# A helical minibinder against an archaeal acylphosphatase

A phenylalanine, the only aromatic residue at this site on an archaeal acylphosphatase, lay on a helix beside a largely hydrophobic loop. A 65-residue minibinder was modelled against this surface.

Target: MQHVKLIASGRVQNVGFRDFVCRIASSLSLVGYAKNLPDGTVEIVAEGSEAGIAQLQKRVSSIRLALGISVSSLEVAEKKKLAKPHYASFGVKY

Starting binder: SLREELEAAEDQFAEEGQDAITRAYEALPGSLSREIKFRILGAMIDIYLKALNEFEAAKQEILSQ

A model of the two together, with the target as the first chain:
């Protein structure tokens, strides 16, 4: 299984973005979290299948719902293989 | 190609689905609380994501033949 850390930039804080990421990730059977960072970005840690993580990246980068959400970039900060997941579900982390 | 046509249809479905959700969300009565509006939006998004996942699965099954 794969582990990835993504950093989302744009209008991504205080606009419901983390909730949408959780919904997307859960629908793809991924575990991990989405967390606001002090610099205005959102950290997304996702663990699961390679195909599920690729779909997460595609769907997160194309979010344009009218809540003011705008993803200007989605950077892969870390990627590695895991034997076992670190999380039981996907949730918002504060 | 068949792949290109299926990918184009998938992208159109994804785009139109987000547009439809946005329009429905914007049409919600202003008297509803933000919390209630967000719960309705979440329900619409969950249904949409299930549909996207089913489209992707059908596409992969077709292309694997």
């Amino acid at each position: 299984m794969q582990h990835v850390k993504l950093i989302a930039s744009g209008r991504v804080q205080n606009v419901g973005f983390r909730d949408f990421v959780c919904r997307i990730a859960s629908s793809l059977s991924l575990v991990g979290y989405a967390k606001n960072l002090p610099d205005g970005t959102v950290e997304i840690v996702a663990e699961g299948s390679e195909a599920g993580i690729a779909q997460l990246q595609k769907r997160v980068s194309s979010i344009r719902l009218a809540l003011g959400i705008s993803v200007s970039s989605l950077e892969v900060a870390e990627k590695k293989k895991l034997a076992k997941p670190h999380y039981a579900s996907f949730g918002v982390k504060y | 190609s068949l792949r290109e046509e299926l990918e184009a249809a998938e992208d159109q479905f994804a785009e139109e689905g987000q547009d439809a959700i946005t329009r429905a969300y914007e049409a919600l009565p202003g008297s509803l609380s933000r919390e209630i509006k967000f719960r309705i939006l979440g329900a619409m998004i969950d249904i949409y994501l299930k549909a996207l996942n089913e489209f992707e699965a059908a596409k992969q099954e077709i292309l694997s033949q």

The binder's first helix followed the target loop around R64–L67, while its second crossed target F20, R23, I24 and S27 and reached R59. All structures and binding effects here are computed estimates, unconfirmed by experiment. Each variant was made from the best design so far and compared with it.

## 1. D19Q/R34N

With D19Q/R34N, predicted binding stayed put. Neither binder position, one on each helix, held a steady contact with the target before or after, which probably explained the tolerance. The replacements were not kept.

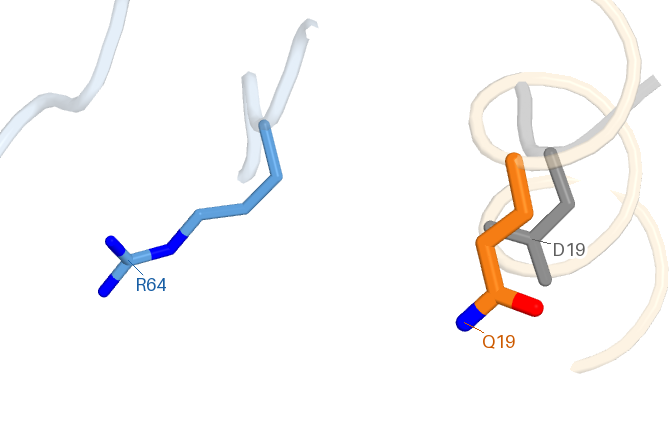
Binder D19Q near target R64, with the old side chain gray, the new one orange and the target residue blue. Only one of the repeated predictions is pictured each time, with dashes for its possible hydrogen bonds; some don't hold up in repeat predictions, and the text doesn't count them.

## 2. D19Y/I45D

In the D19Y/I45D variant, computed binding was greatly diminished, and no reliable bound arrangement emerged. Binder D19 had made no steady contact, but I45, on helix 2, had rested against target F20 and R23. Burying a carboxylate there was a plausible cause, although the tyrosine could not be excluded. Both were discarded.

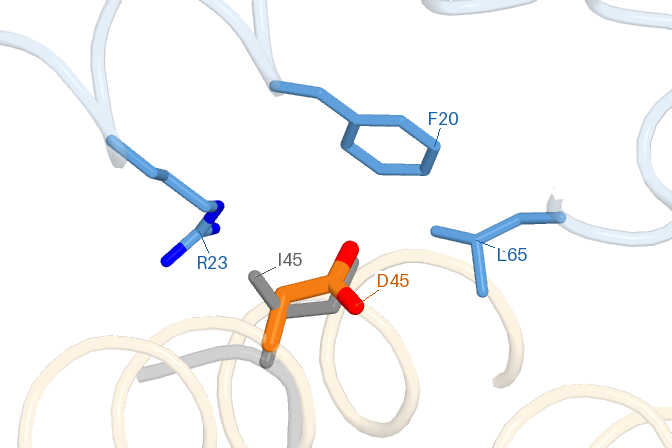
Binder I45D, overlaid on the earlier design's pose, with target F20, R23 and L65.

## 3. I45A/N53Q

The binder was changed by I45A/N53Q, and predicted binding was impaired. On helix 2, alanine still touched target F20 but no longer reached R23. Glutamine kept the hydrogen bond to the target's S27 backbone but lost the one to R59. Either loss could have mattered, and the pair was dropped.

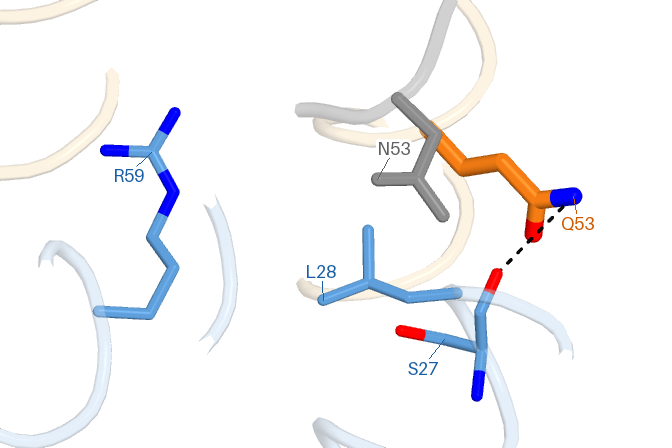
Binder N53Q with target S27, L28 and R59.

## 4. I21Y

The I21Y variant was predicted to bind less tightly than the best design so far. Like isoleucine, tyrosine on helix 1 met target L65, but binder T22 lost its hydrogen bond to target A66, and binder L41 left target L67. The bulkier ring may have disturbed the fit along the loop, and I21 stayed.

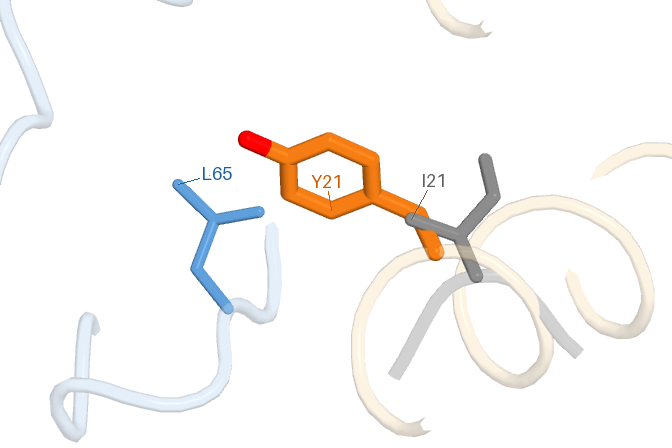
Binder I21Y beside target L65.

## 5. Q18M

For modelled binding, Q18M was detrimental. On helix 1, glutamine had hydrogen-bonded to the backbone of target S62 and R64 and lain against L65. Methionine, lacking the amide, only grazed R64, and neighbouring contacts with target L65, A66 and L67 disappeared. Glutamine apparently held the helix against the loop, and it was retained.

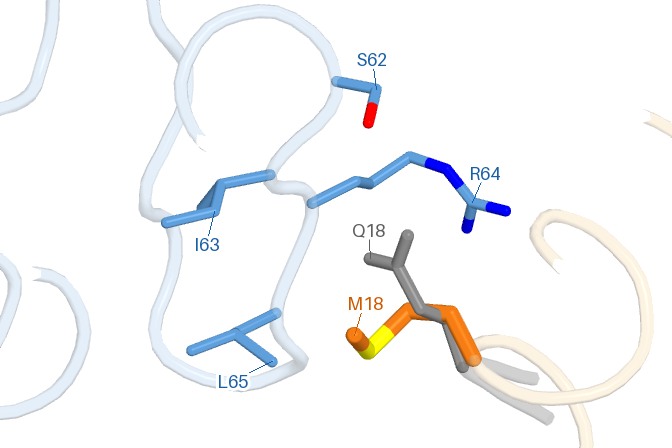
Binder Q18M with target S62, I63, R64 and L65.

## 6. E56W

With E56W, predicted binding went up. Glutamate, late in helix 2, had scarcely reached target Q55, whereas tryptophan settled against L28, A51 and Q55. Its broad indole ring probably covered nonpolar surface that a carboxylate suited poorly. E56W was carried forward.

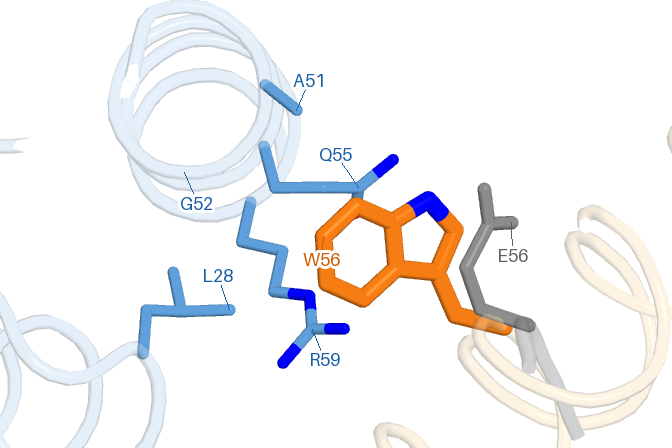
Binder E56W with target L28, A51, G52, Q55 and R59.

## 7. A14S/E15R

In the A14S/E15R variant, computed binding was enhanced. Binder position 14, on helix 1, had no steady contact in either form. Arginine at 15 still lay against target R64 but gave up glutamate's salt bridge and a backbone hydrogen bond, while binder Q18 gained packing against R64. These contacts did not readily explain the gain, since like charges now sat together. Both replacements were kept.

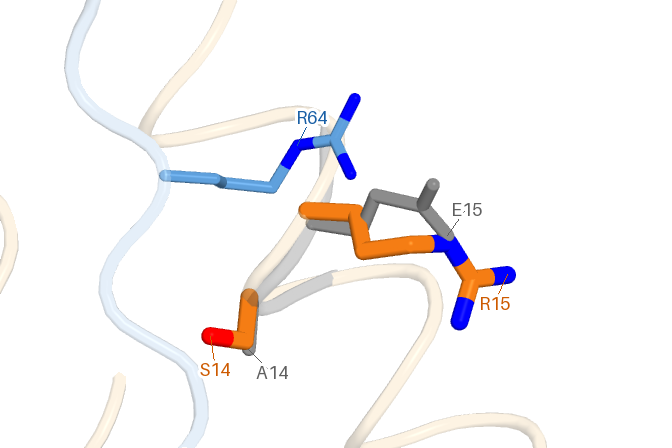
Binder E15R and A14S near target R64.

## 8. E26L/W56I

The binder was changed by E26L/W56I, and a large predicted impairment followed. Leucine on helix 1 lost glutamate's marginal contact with target A66. Isoleucine merely brushed target Q55 and R59, abandoning L28 and A51. Hydrophobicity without the ring's reach seemed insufficient, though E26L may have shared the cost. Neither was adopted.

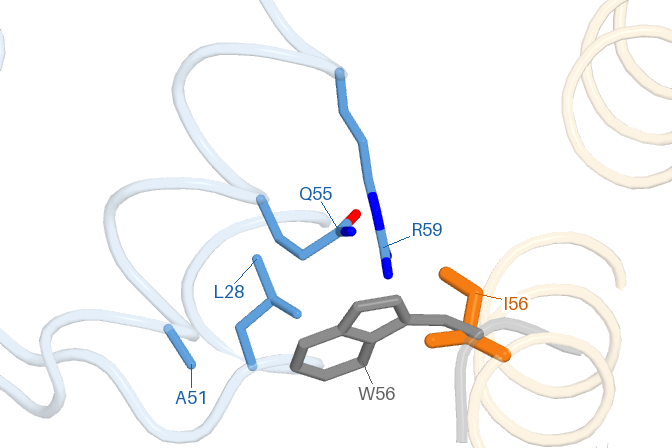
Binder W56I with target L28, A51, Q55 and R59.

## 9. N53T

The N53T variant was expected to bind far less tightly than the best design so far. Asparagine had linked two target helices through hydrogen bonds to R59 and to both the backbone and side chain of S27. The shorter threonine held only R59. Since glutamine had earlier held only S27, asparagine appeared to have the geometry to bridge both, and it stayed.

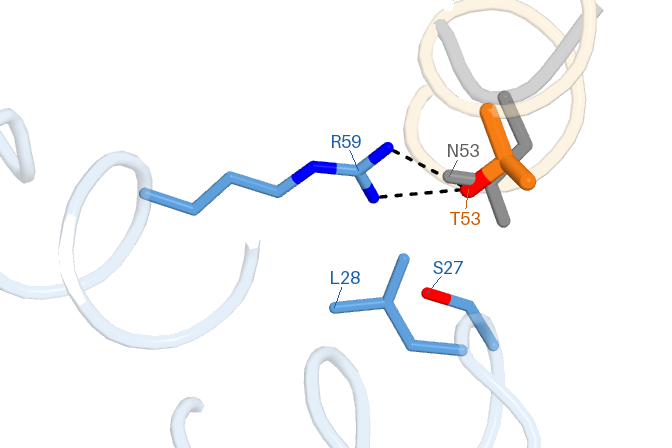
Binder N53T with target S27, L28 and R59.

## 10. I45M/I47A

For predicted binding, I45M/I47A was beneficial. Methionine kept isoleucine's contacts with target F20, R23 and L65 and added I24, perhaps because its flexible, unbranched chain reached farther. Along helix 2, binder F38 gained contact with target D19, and binder L41 with target F20. Binder position 47 made no steady contact either way. Both replacements were carried forward, their contributions unresolved by this variant.

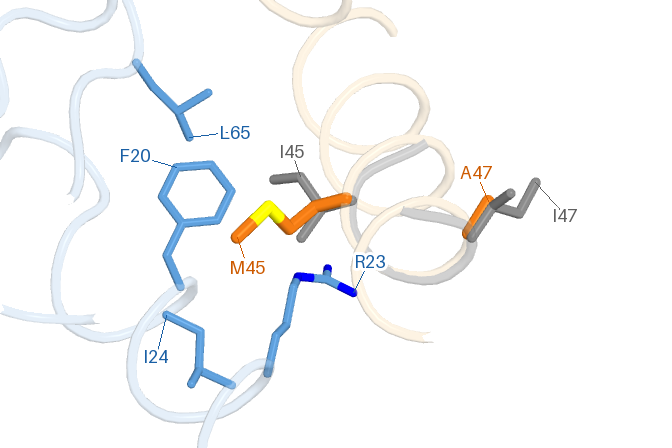
Binder I45M and I47A with target F20, R23, I24 and L65.

## 11. W56E

With the reversion W56E, modelled binding went down. Glutamate touched target Q55 but let go of L28 and A51, supporting the inference that covering this nonpolar patch was useful. Tryptophan remained.

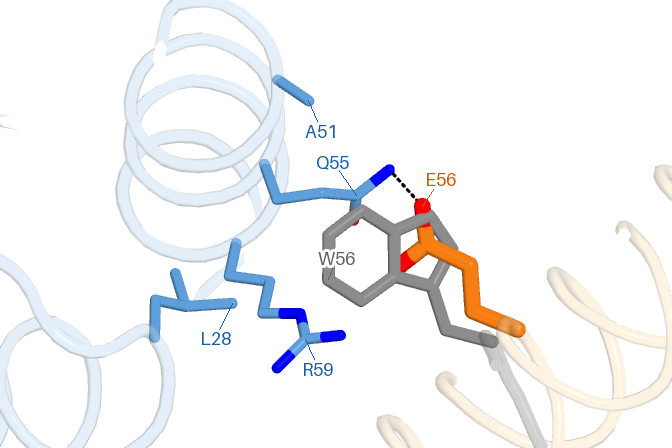
Binder W56E with target L28, A51, Q55 and R59.

## 12. E10Q

In the E10Q variant, predicted binding was essentially preserved. Glutamate on helix 1 had skimmed target Q55 and K58, and glutamine formed a hydrogen bond to Q55. Such a bond may have done little more than replace one to water. The replacement was not kept.

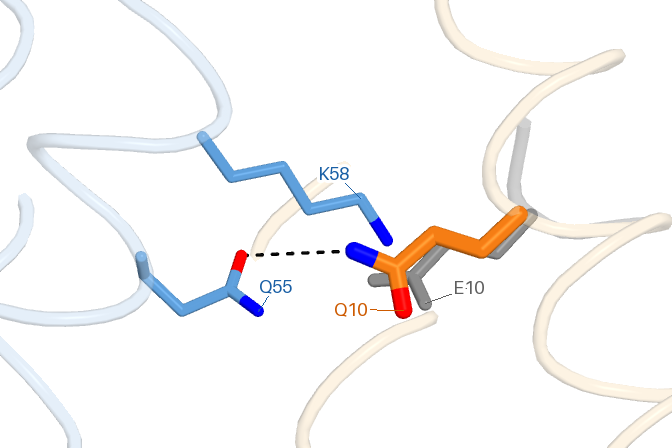
Binder E10Q with target Q55 and K58.

## 13. T22D/W56E

The binder was changed by T22D/W56E, and computed binding was severely impaired. Aspartate on helix 1 kept threonine's contacts with target A66, including the backbone hydrogen bond, and also met L65. Glutamate again lost target L28 and A51. Because W56E alone had cost less, T22D probably added a penalty, perhaps by placing charge against nonpolar loop residues. The pair was rejected.

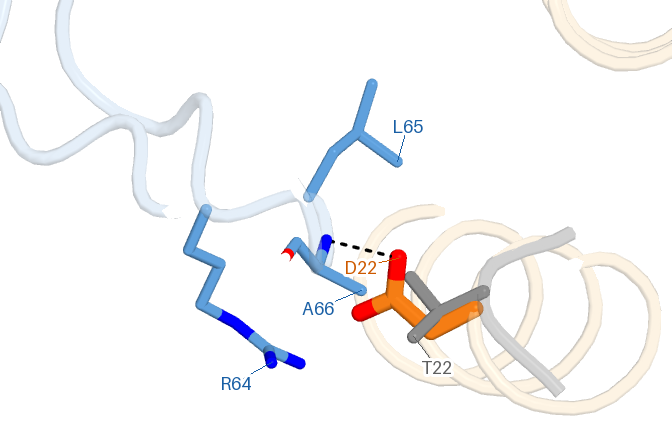
Binder T22D with target R64, L65 and A66.

## 14. R23E

The R23E variant was predicted to bind about as tightly as the best design so far. Binder position 23, on helix 1, had no lasting target contact with either charge, which likely made the reversal harmless. It was not carried forward.

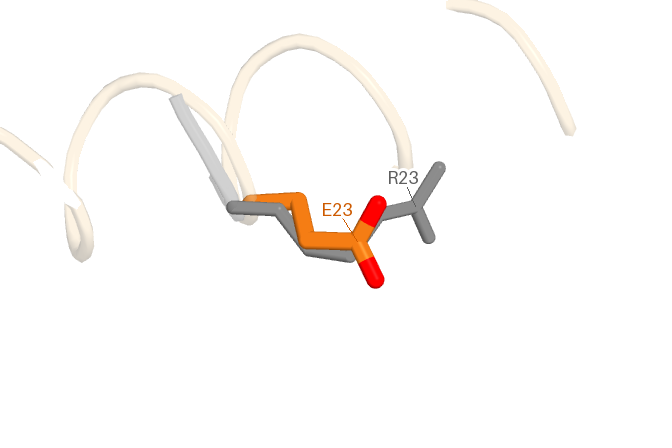
Binder R23E, with no target residue near enough to be drawn.

## 15. M45I/W56E

For expected binding, M45I/W56E was strongly detrimental. Besides the loss of tryptophan's packing, isoleucine gave up target I24, and binder F38 and L41 parted from target D19 and F20, respectively. The fall exceeded that of W56E alone, suggesting that methionine itself contributed. Both reversions were discarded.

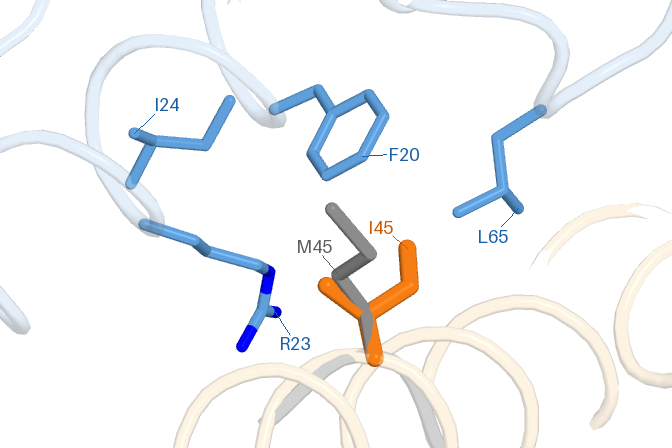
Binder M45I with target F20, R23, I24 and L65.

## 16. F38L/D46Q

With F38L/D46Q, predicted binding fell sharply. On helix 2, phenylalanine had lain against target G16 and D19, whereas leucine only grazed L67. Neutral glutamine reduced aspartate's salt bridge with target R23 to a glancing contact. The ring and charge were removed together, so their shares of the loss were unknown. Neither replacement was kept.

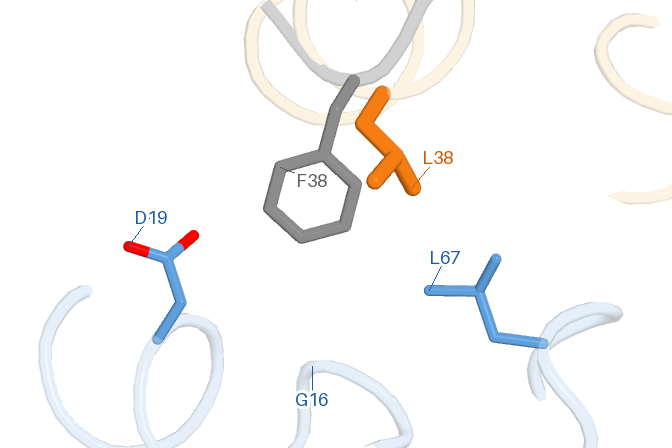
Binder F38L with target G16, D19 and L67.

## 17. T22V

In the T22V variant, modelled binding was diminished. Valine, similar to threonine in shape but without its hydroxyl, touched target L65 and lost both the packing and the backbone hydrogen bond at A66. Taken with the aspartate result, this suggested a preference for an uncharged hydrogen-bonding group. Threonine stayed.

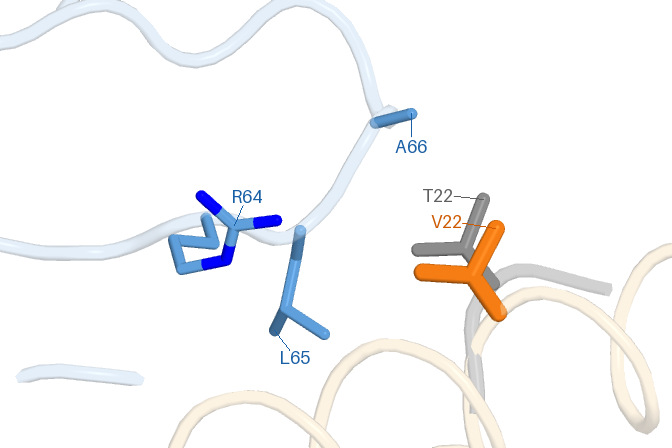
Binder T22V with target R64, L65 and A66.

## The resulting design

The best design overall was variant 10, which carried A14S/E15R/I45M/I47A/E56W. It was predicted to bind far better than the starting binder, with a confidently modelled interface.

Final binder: SLREELEAAEDQFSREGQDAITRAYEALPGSLSREIKFRILGAMMDAYLKALNEFWAAKQEILSQ

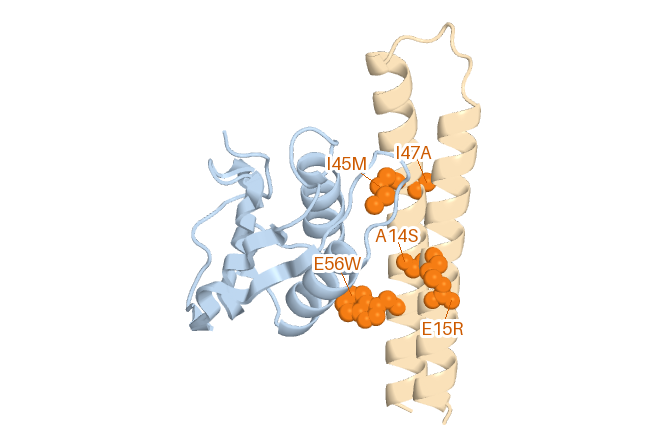
The final complex, with the target pale blue, the binder pale orange and side chains that differ from the start as orange spheres.

## What the predictions favored

On binder helix 2, the predictions favored nonpolar side chains with reach: methionine at 45 against target F20, R23, I24 and L65, and tryptophan at 56 over target L28, A51 and Q55. Between them, asparagine at 53 bridged target S27 and R59. Binder F38 and D46, the latter paired with target R23, were supported only jointly.

On helix 1, they favored neutral hydrogen-bonding side chains facing the target loop's backbone, glutamine at 18 and threonine at 22, with isoleucine rather than tyrosine at 21. The binder's S14/R15 pair was also favored, without a clear structural reason.

The changes to avoid, by these predictions, were removing those hydrogen bonds, shortening the side chain at binder position 53 and giving up the ring at 56. Paired replacements also argued against aspartate at 22 or 45. The replacements D19Q/R34N, E10Q and R23E made little predicted difference.